# Designing an antibody Fv against barrier-to-autointegration factor

The target was barrier-to-autointegration factor: MTTSQKHRDFVAEPMGEKPVGSLAGIGEVLGKKLEDKGFDKAYVVLGQFLVLKKDEDLFREWLKDTCGANAKQSRDCFGCLREWCDAFL

The starting Fv, numbered sequentially along each chain, was: VH: QVQLVQSGAEVKKPGASVKVSCKAFGYTFTDFLIHWVRQAPGQGLEWVGWIYPKYGTTRYAQKFQGRVTMTRDTSISTAYMELSRLRSDDTAVYYCARAGLQINWAMDSWGQGTMVTVSS VL: DIQMTQSPSSVSASVGDRVTIACQASQYISNDLNWYQQRPGKAPQLLIYAASNLQSGVPSRFSGSGSGTDFTLTINSLQPEDFATYYCQQDYTTLPTFGGGTKLEIK

Predicted complex (target, then binder):
């Protein structure tokens, strides 16, 4: 499995107050759309991920609906959050 | 006020398919999961799968993979379950039930059930 | 899949009795355990969600407890309408599973 440097950087440490754009797959455009809907920190997106019981399809559809993520972007964000949760939760 | 109303009883022969409908009233259909749960005569409850109407996302119990398809029509607030290649041991009452996605995922409202009888 | 085991499979009791029904999960499920009542010929109805929370309209003689893997449903001072079958169900994962049921019969 190949992961981006952004992914590896995110999962290397507790997320703290990192902005939503720190998540793999979430660039400036998607990050702004998420911020406009109240998802301005990575931990707010983590909250939604946990509410959806870490289900890949539910989370990726939510992300697509909320900020227009494409298949690669939503897969990358899901994988990033899942790996972070496996390491720290 | 929340109500789930299911289609009527069905009698089918082995090898056929059946499609059961579940129409939702009194809430925003796209905000809740719809589960399908069956109960063979004298037996317990068996989860078949769920659909999330907003996205059309589904999950099926492994036992039903390849034989069940769950769909919905959001314009009429209706969910469907289709079960193919019917066998006599598919004879059961089939329930739909809604569940939330936020506070808890409990099945808090159930349809009246649809009897599906599979016999020669 | 998470297996849910209920015990006993049936119980006979009298009106006014106290009854306890057990449910055990094959792995940790936190408090993500629901209880349902099914009267003969009727659809199931939610009694308790998240192990211990009574659904709206459920009499206070019903209570639930437990967490992790071991859960109980308790019915205090049984009434005639309580003779039914009871099911536990986990929603810890998005693949819910039911217990086998416990039939409560009049003695």
């Amino acid at each position: 499995m190949t992961t981006s440097q952004k992914h590896r950087d995110f999962v290397a440490e507790p997320m703290g107050e990192k902005p939503v754009g720190s998540l793999a797959g979430i660039g400036e455009v998607l990050g702004k759309k998420l911020e406009d809907k109240g998802f301005d920190k990575a931990y707010v997106v983590l909250g939604q991920f946990l509410v959806l019981k870490k289900d890949e399809d539910l989370f990726r559809e939510w992300l697509k609906d909320t900020c227009g993520a494409n298949a690669k972007q939503s897969r990358d964000c899901f994988g990033c959050l899942r790996e972070w949760c496996d390491a720290f939760l | 006020q929340v109500q789930l109303v299911q289609s009527g009883a069905e009698v089918k022969k082995p090898g056929a398919s059946v499609k059961v409908s579940c129409k939702a009233f009194g809430y925003t259909f796209t905000d809740f999961l719809i589960h399908w749960v069956r109960q063979a005569p004298g037996q317990g409850l068996e989860w078949v799968g769920w659909i999330y109407p907003k996205y059309g996302t589904t999950r099926y119990a492994q036992k039903f993979q390849g034989r069940v398809t769950m769909t919905r029509d959001t314009s009429i607030s209706t969910a469907y379950m289709e079960l193919s290649r019917l066998r006599s041991d598919d004879t059961a009452v089939y329930y739909c039930a809604r569940a939330g996605l936020q506070i808890n995922w409990a099945m808090d409202s159930w349809g009246q059930g649809t009897m599906v009888t599979v016999s020669s | 899949d998470i297996q849910m085991t209920q015990s006993p499979s049936s119980v006979s009791a009298s009106v006014g009795d106290r009854v306890t029904i057990a449910c055990q999960a094959s792995q940790y499920i936190s408090n993500d355990l629901n209880w349902y009542q099914q009267r003969p010929g009727k659809a199931p109805q939610l009694l308790i969600y998240a192990a211990s929370n009574l659904q709206s309209g459920v009499p206070s003689r019903f209570s639930g407890s437990g967490s992790g893997t071991d859960f109980t449903l308790t019915i205090n001072s049984l009434q005639p309408e309580d003779f039914a079958t009871y099911y536990c169900q986990q929603d810890y994962t998005t693949l819910p599973t039911f217990g086998g049921g416990t039939k409560l019969e009049i003695k």

All structures and binding outcomes described here were computed rather than measured.

## Round 1: light D91E

Light D91E, in CDR-L3, left the ranking essentially unchanged. Light Asp91 made a backbone hydrogen bond to target Lys53, and the longer glutamate kept it while adding a salt bridge to the same lysine. The cost of desolvating and ordering the charged groups may have cancelled their attraction. The starting design remained the incumbent.

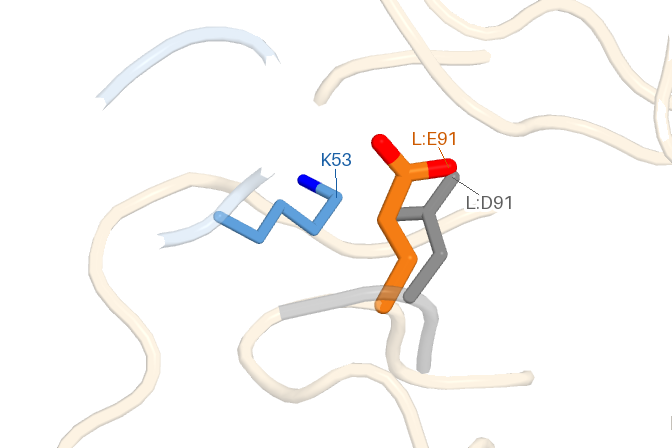
Light D91E beside target Lys53, with the old side chain in gray, the new one in orange and the target residue in blue. Dashes in these pictures mark polar contacts in a single prediction; the text follows the consensus of the predictions, so the two can differ.

## Round 2: heavy L101I

With heavy L101I in CDR-H3, the modelled interface improved. Heavy Leu101 had only grazed target Val51 and Leu58, whereas isoleucine settled against target Leu52 and Leu58. The two side chains are equal in size, so branching closer to the backbone probably gave a better fit to this hydrophobic, helical surface. This design became the incumbent.

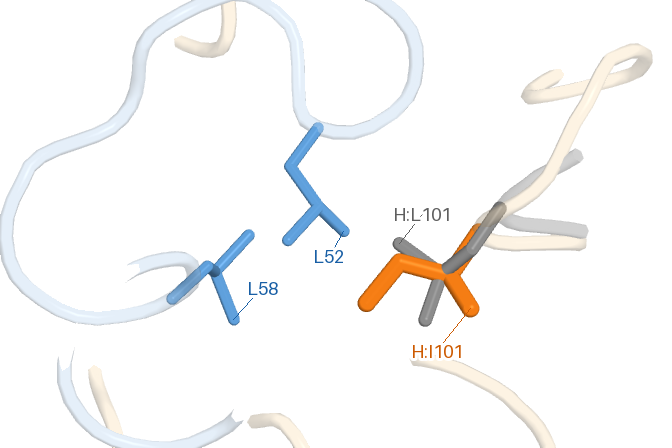
Heavy L101I with target Leu52 and Leu58.

## Round 3: heavy Y52H, heavy Q102L and light Y92A

The combination of heavy Y52H, heavy Q102L and light Y92A ranked far worse and was dropped. In CDR-H2, heavy His52 still met target Leu58, as tyrosine had. Heavy position 102 stayed in marginal contact with target Val51, as did light position 92 with target Lys53.

The visible loss was at heavy Ile101, which no longer rested against target Leu52 and Leu58. That could explain the decline, although no single mutation could be blamed.

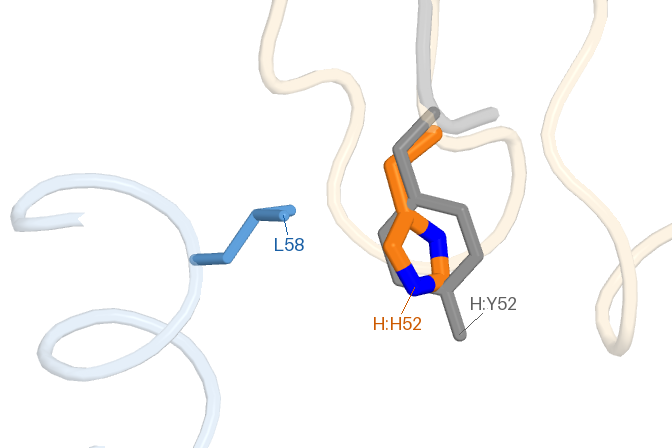
Heavy Y52H with target Leu58.

## Round 4: heavy W105Y

Heavy W105Y, in CDR-H3, was predicted to weaken binding. Heavy Trp105 had lain against target Leu52 and Lys53. Tyrosine kept the lysine contact and hydrogen-bonded to the backbone of target Val51, but gave up the leucine.

Elsewhere, heavy Gln102 gained packing with target Val51, and light Asp32 formed a salt bridge with target Lys53. These additions apparently could not replace the broad nonpolar face of the indole, and tryptophan stayed.

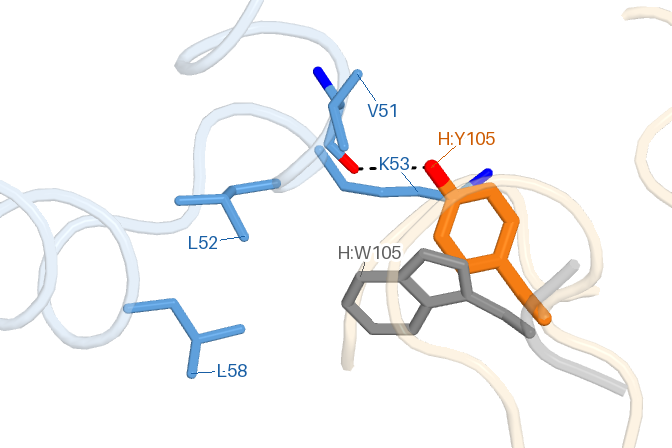
Heavy W105Y among target Val51, Leu52, Lys53 and Leu58.

## Round 5: light T94M

Predicted affinity decreased sharply with light T94M in CDR-L3, so the incumbent stood. Light Thr94 had touched target Lys53 and Asp55, both loop residues, and hydrogen-bonded to the aspartate. Methionine preserved the packing but had no hydroxyl to donate. Putting a longer, nonpolar group beside a carboxylate while removing its partner was the likely cost.

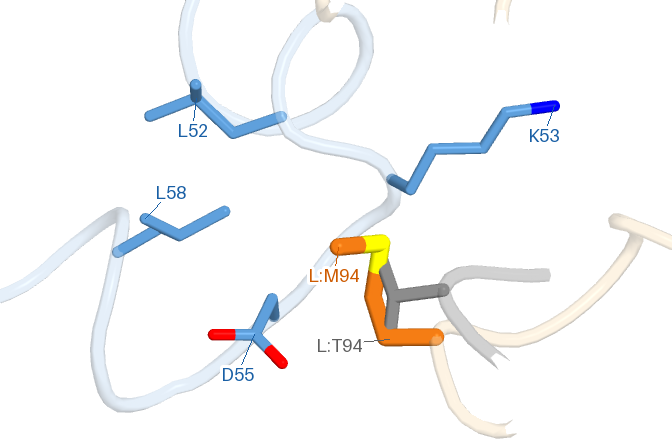
Light T94M with target Leu52, Lys53, Asp55 and Leu58.

## Round 6: light T94S

Light T94S had a positive predicted effect and was carried forward. Serine kept threonine's hydrogen bond and packing with target Asp55 while releasing target Lys53. Meanwhile, heavy Trp105 gained a hydrogen bond to the backbone of target Val51, and light Asp32 formed a salt bridge with target Lys53. Together with round 5, this suggested that the hydroxyl was the useful part, and that removing the methyl let neighbouring groups settle.

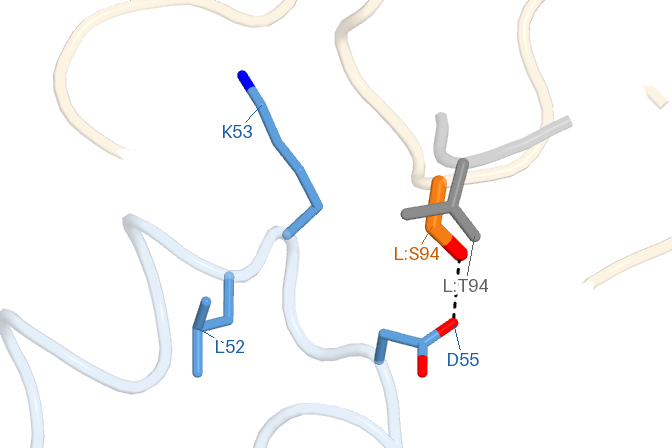
Light T94S with target Leu52, Lys53 and Asp55.

## Round 7: heavy Y55N

The modelled interface deteriorated greatly with heavy Y55N in CDR-H2, and the mutation was discarded. Heavy Tyr55 had spanned target Glu61, Trp62 and Asp65 along a helix, while asparagine reached only the glutamate. Heavy Ile101 also lost its hold on target Leu52 and Leu58. The aromatic ring therefore seemed both to cover the helix and to help seat the rest of the binding site.

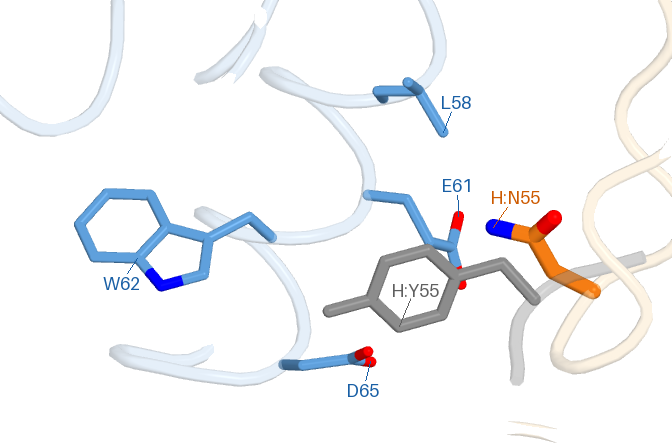
Heavy Y55N with target Leu58, Glu61, Trp62 and Asp65.

## Round 8: heavy T57I

Heavy T57I, also in CDR-H2, ranked about level with the incumbent and was not adopted. Isoleucine retained threonine's contacts with target Asp57 and Leu58 and extended to target Glu61. Heavy Tyr55 gained a hydrogen bond to target Asp65, but heavy Trp50 lost its packing with target Asp55. The gains and the loss may simply have balanced.

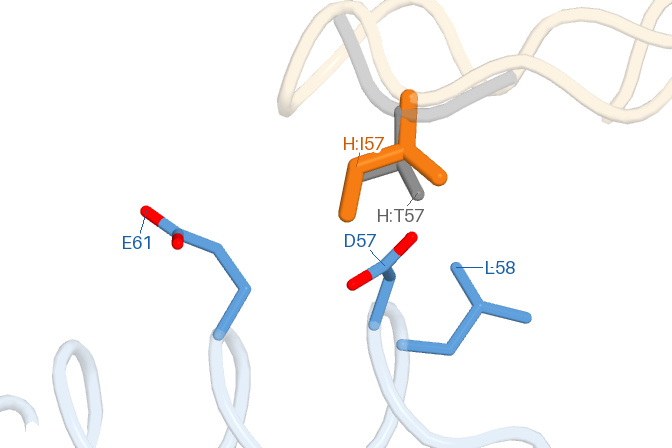
Heavy T57I with target Asp57, Leu58 and Glu61.

## Round 9: heavy Y52W, heavy T57V and light T93Y

Together, heavy Y52W, heavy T57V and light T93Y had a strongly negative predicted effect, and none was kept. Heavy Trp52 reached target Leu52 as well as Leu58, while heavy Ile101 lost both, suggesting that the larger ring competed for the same surface. Heavy Val57 kept target Leu58 but traded target Asp57 for Glu61. Light position 93 only brushed target Lys53 before and after. This round alone could not apportion the damage.

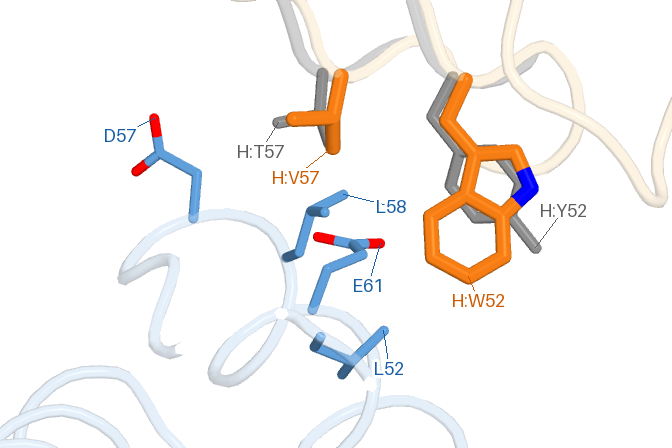
Heavy T57V and heavy Y52W with target Leu52, Asp57, Leu58 and Glu61.

## Round 10: heavy M107A

Predicted affinity hardly moved with heavy M107A in CDR-H3, leaving the incumbent in place. Neither methionine nor alanine made lasting contact with the target. Heavy Trp105 lost its hydrogen bond to the backbone of target Val51, which suggested that this bond contributed little by itself.

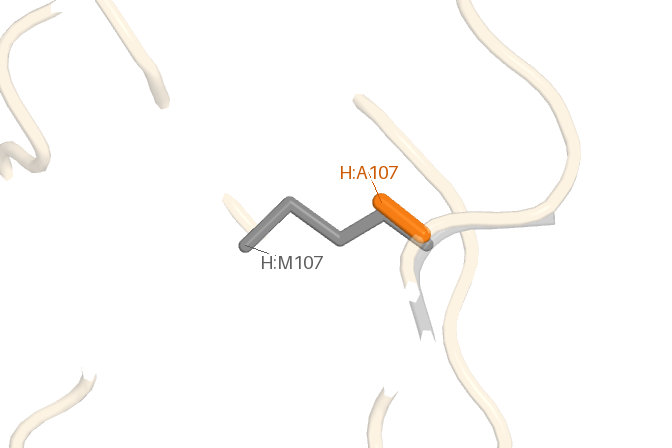
Heavy M107A, with no target residue near enough to be drawn.

## Round 11: heavy T57W

Heavy T57W was predicted to weaken binding substantially and was rejected. Tryptophan touched target Asp57, Leu58 and Glu61, just as isoleucine had in round 8, but its neighbours fared differently. Heavy Trp50 lost target Leu58, and heavy Tyr55 lost target Trp62 and Asp65.

A new hydrogen bond from heavy Tyr55 to target Glu61 and a salt bridge between light Asp91 and target Lys53 did not compensate. The bulky indole probably crowded the surrounding aromatics.

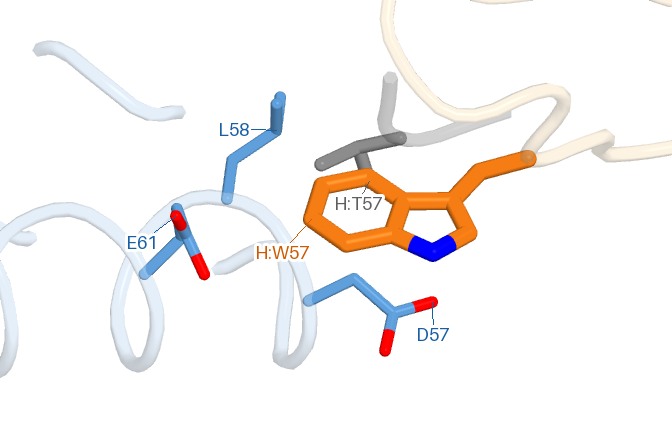
Heavy T57W with target Asp57, Leu58 and Glu61.

## Round 12: light T93Y

On its own, light T93Y in CDR-L3 ranked worse, so threonine stayed. Both side chains merely skimmed target Lys53, and the contacts did not explain the result. The mutation may have contributed to the larger drop in round 9.

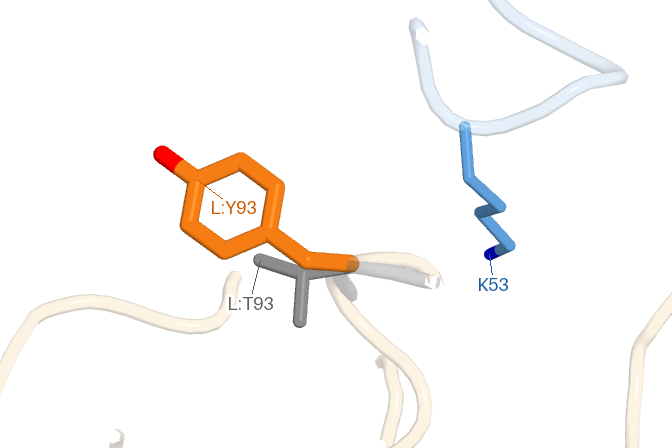
Light T93Y beside target Lys53.

## Round 13: heavy W50H, T57W and W105Q

The design carrying heavy W50H, T57W and W105Q ranked far worse and was set aside. In the incumbent, heavy Trp50 contacted target Asp55 and Leu58, heavy Thr57 met target Asp57 and Leu58, and heavy Trp105 engaged target Val51, Leu52, Lys53 and Leu58.

The mutant could not be placed reliably on the target, so its contacts were unknown. Replacing large aromatics with smaller polar groups, on top of a mutation already unfavorable alone, was a plausible cause.

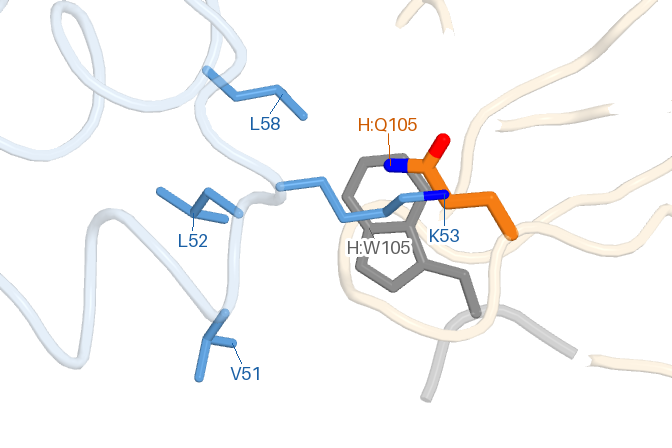
Heavy W105Q with target Val51, Leu52, Lys53 and Leu58.

## Round 14: heavy T57I, heavy G100D and light S52Y

Predicted affinity increased when heavy T57I, heavy G100D and light S52Y were combined, and all three entered the incumbent. The contact changes repeated round 8: heavy Ile57 added target Glu61, heavy Tyr55 hydrogen-bonded to target Asp65, and heavy Trp50 let go of target Asp55.

Neither heavy position 100 in CDR-H3 nor light position 52 in CDR-L2 touched the target consistently, before or after. Since heavy T57I alone had been neutral, one or both presumably helped indirectly, perhaps through loop shape, but the contacts did not show how.

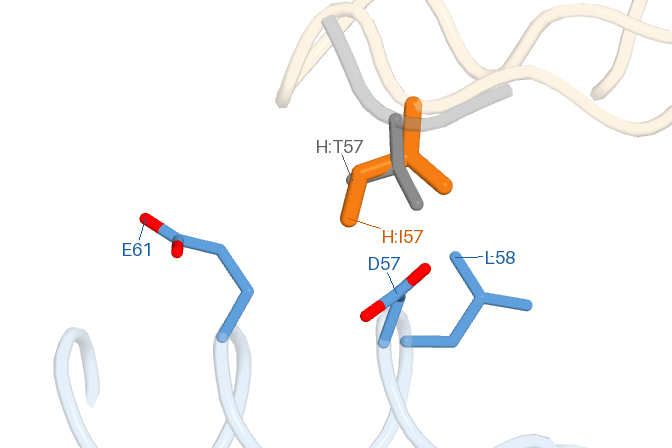
Heavy T57I beside target Asp57, Leu58 and Glu61.

## Round 15: heavy F32Y

The predicted effect of heavy F32Y, in CDR-H1, was neutral, and the incumbent was retained. Neither ring had a persistent contact with the target, so the added hydroxyl apparently found nothing there to engage.

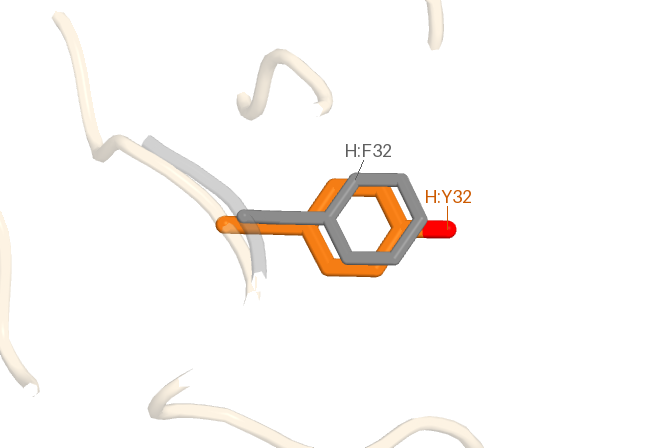
Heavy F32Y, with no target residue close enough to appear.

## Round 16: heavy I57Q

With heavy I57Q, the modelled interface deteriorated severely, and isoleucine was kept. Glutamine still lay against target Asp57 and Glu61 but lost target Leu58, which both threonine and isoleucine had reached. A flexible side chain ending in an amide was probably a poor substitute for a compact, branched one beside that leucine.

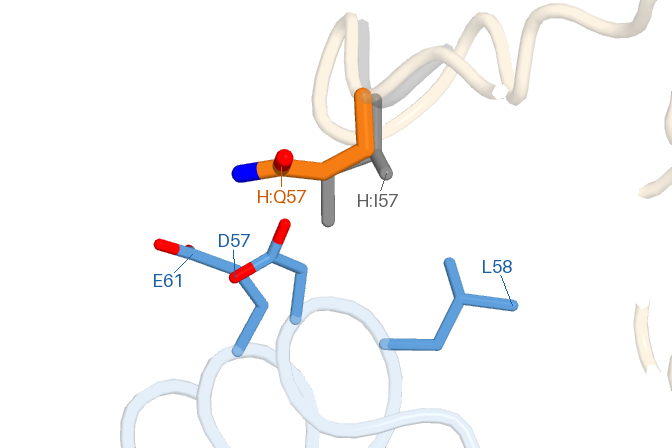
Heavy I57Q with target Asp57, Leu58 and Glu61.

## Round 17: heavy R59H, heavy W105S and light S94D

Combining heavy R59H, heavy W105S and light S94D was predicted to weaken binding greatly, so the incumbent held. Heavy Arg59 in CDR-H2 had formed salt bridges with target Asp55 and Asp57, whereas histidine offered only a hydrogen bond and packing with the former. Heavy Ser105 surrendered tryptophan's hydrophobic contacts and hydrogen bond, and scarcely reached target Lys53. Light Asp94 replaced serine's hydrogen bond to target Asp55 with a nearby negative charge. Each change looked chemically unfavorable, but their effects were not separated.

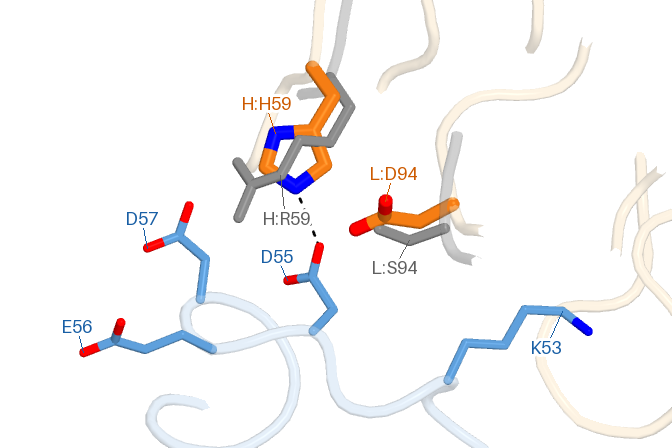
Heavy R59H and light S94D with target Lys53, Asp55, Glu56 and Asp57.

## The final design and what the target wants

The best design came from round 14 and carried heavy T57I, G100D and L101I with light S52Y and T94S. It ranked far better than the start, and its interface was predicted with confidence.

Its sequence was: VH: QVQLVQSGAEVKKPGASVKVSCKAFGYTFTDFLIHWVRQAPGQGLEWVGWIYPKYGITRYAQKFQGRVTMTRDTSISTAYMELSRLRSDDTAVYYCARADIQINWAMDSWGQGTMVTVSS VL: DIQMTQSPSSVSASVGDRVTIACQASQYISNDLNWYQQRPGKAPQLLIYAAYNLQSGVPSRFSGSGSGTDFTLTINSLQPEDFATYYCQQDYTSLPTFGGGTKLEIK

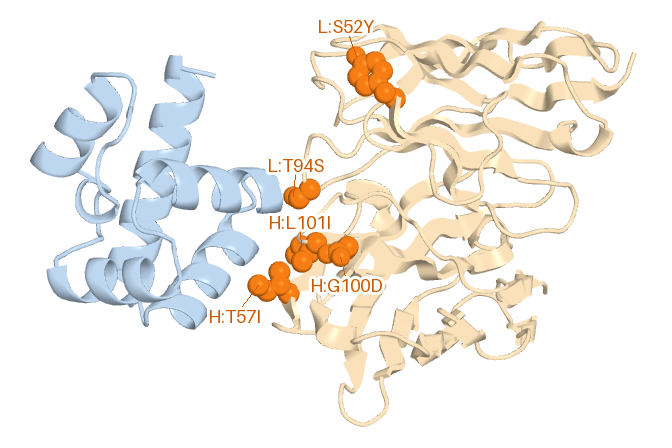
The whole final complex, with the target in pale blue, the binder in pale orange and side chains that differ from the start as orange spheres.

The predictions favored closely fitted hydrophobic cover over target Leu52 and Leu58. Heavy Ile101 and Trp105 reached both and outranked leucine and tyrosine, respectively, while heavy Trp50 and Tyr52 added aromatic contact with target Leu58. Beside them, heavy position 57 suited compact, branched threonine or isoleucine, and heavy position 55 favored a tyrosine ring across target Glu61, Trp62 and Asp65.

Around that patch, the favored design complemented the target's charged residues. Light position 94 did best with serine's small hydroxyl side chain next to target Asp55. Heavy Arg59 paired with target Asp55 and Asp57, and heavy Lys54 with target Asp65, although neither was tested alone. Light Asp91 held target Lys53 through a backbone hydrogen bond, and adding a salt bridge there brought no predicted gain.

The predictions argued against tryptophan or glutamine at heavy position 57, asparagine at heavy position 55, tyrosine at light position 93, and methionine or, less certainly, aspartate at light position 94. Every variant seen to pull heavy Ile101 off the target's leucines ranked far worse, so preserving that hydrophobic fit appeared to matter more than adding polar contacts.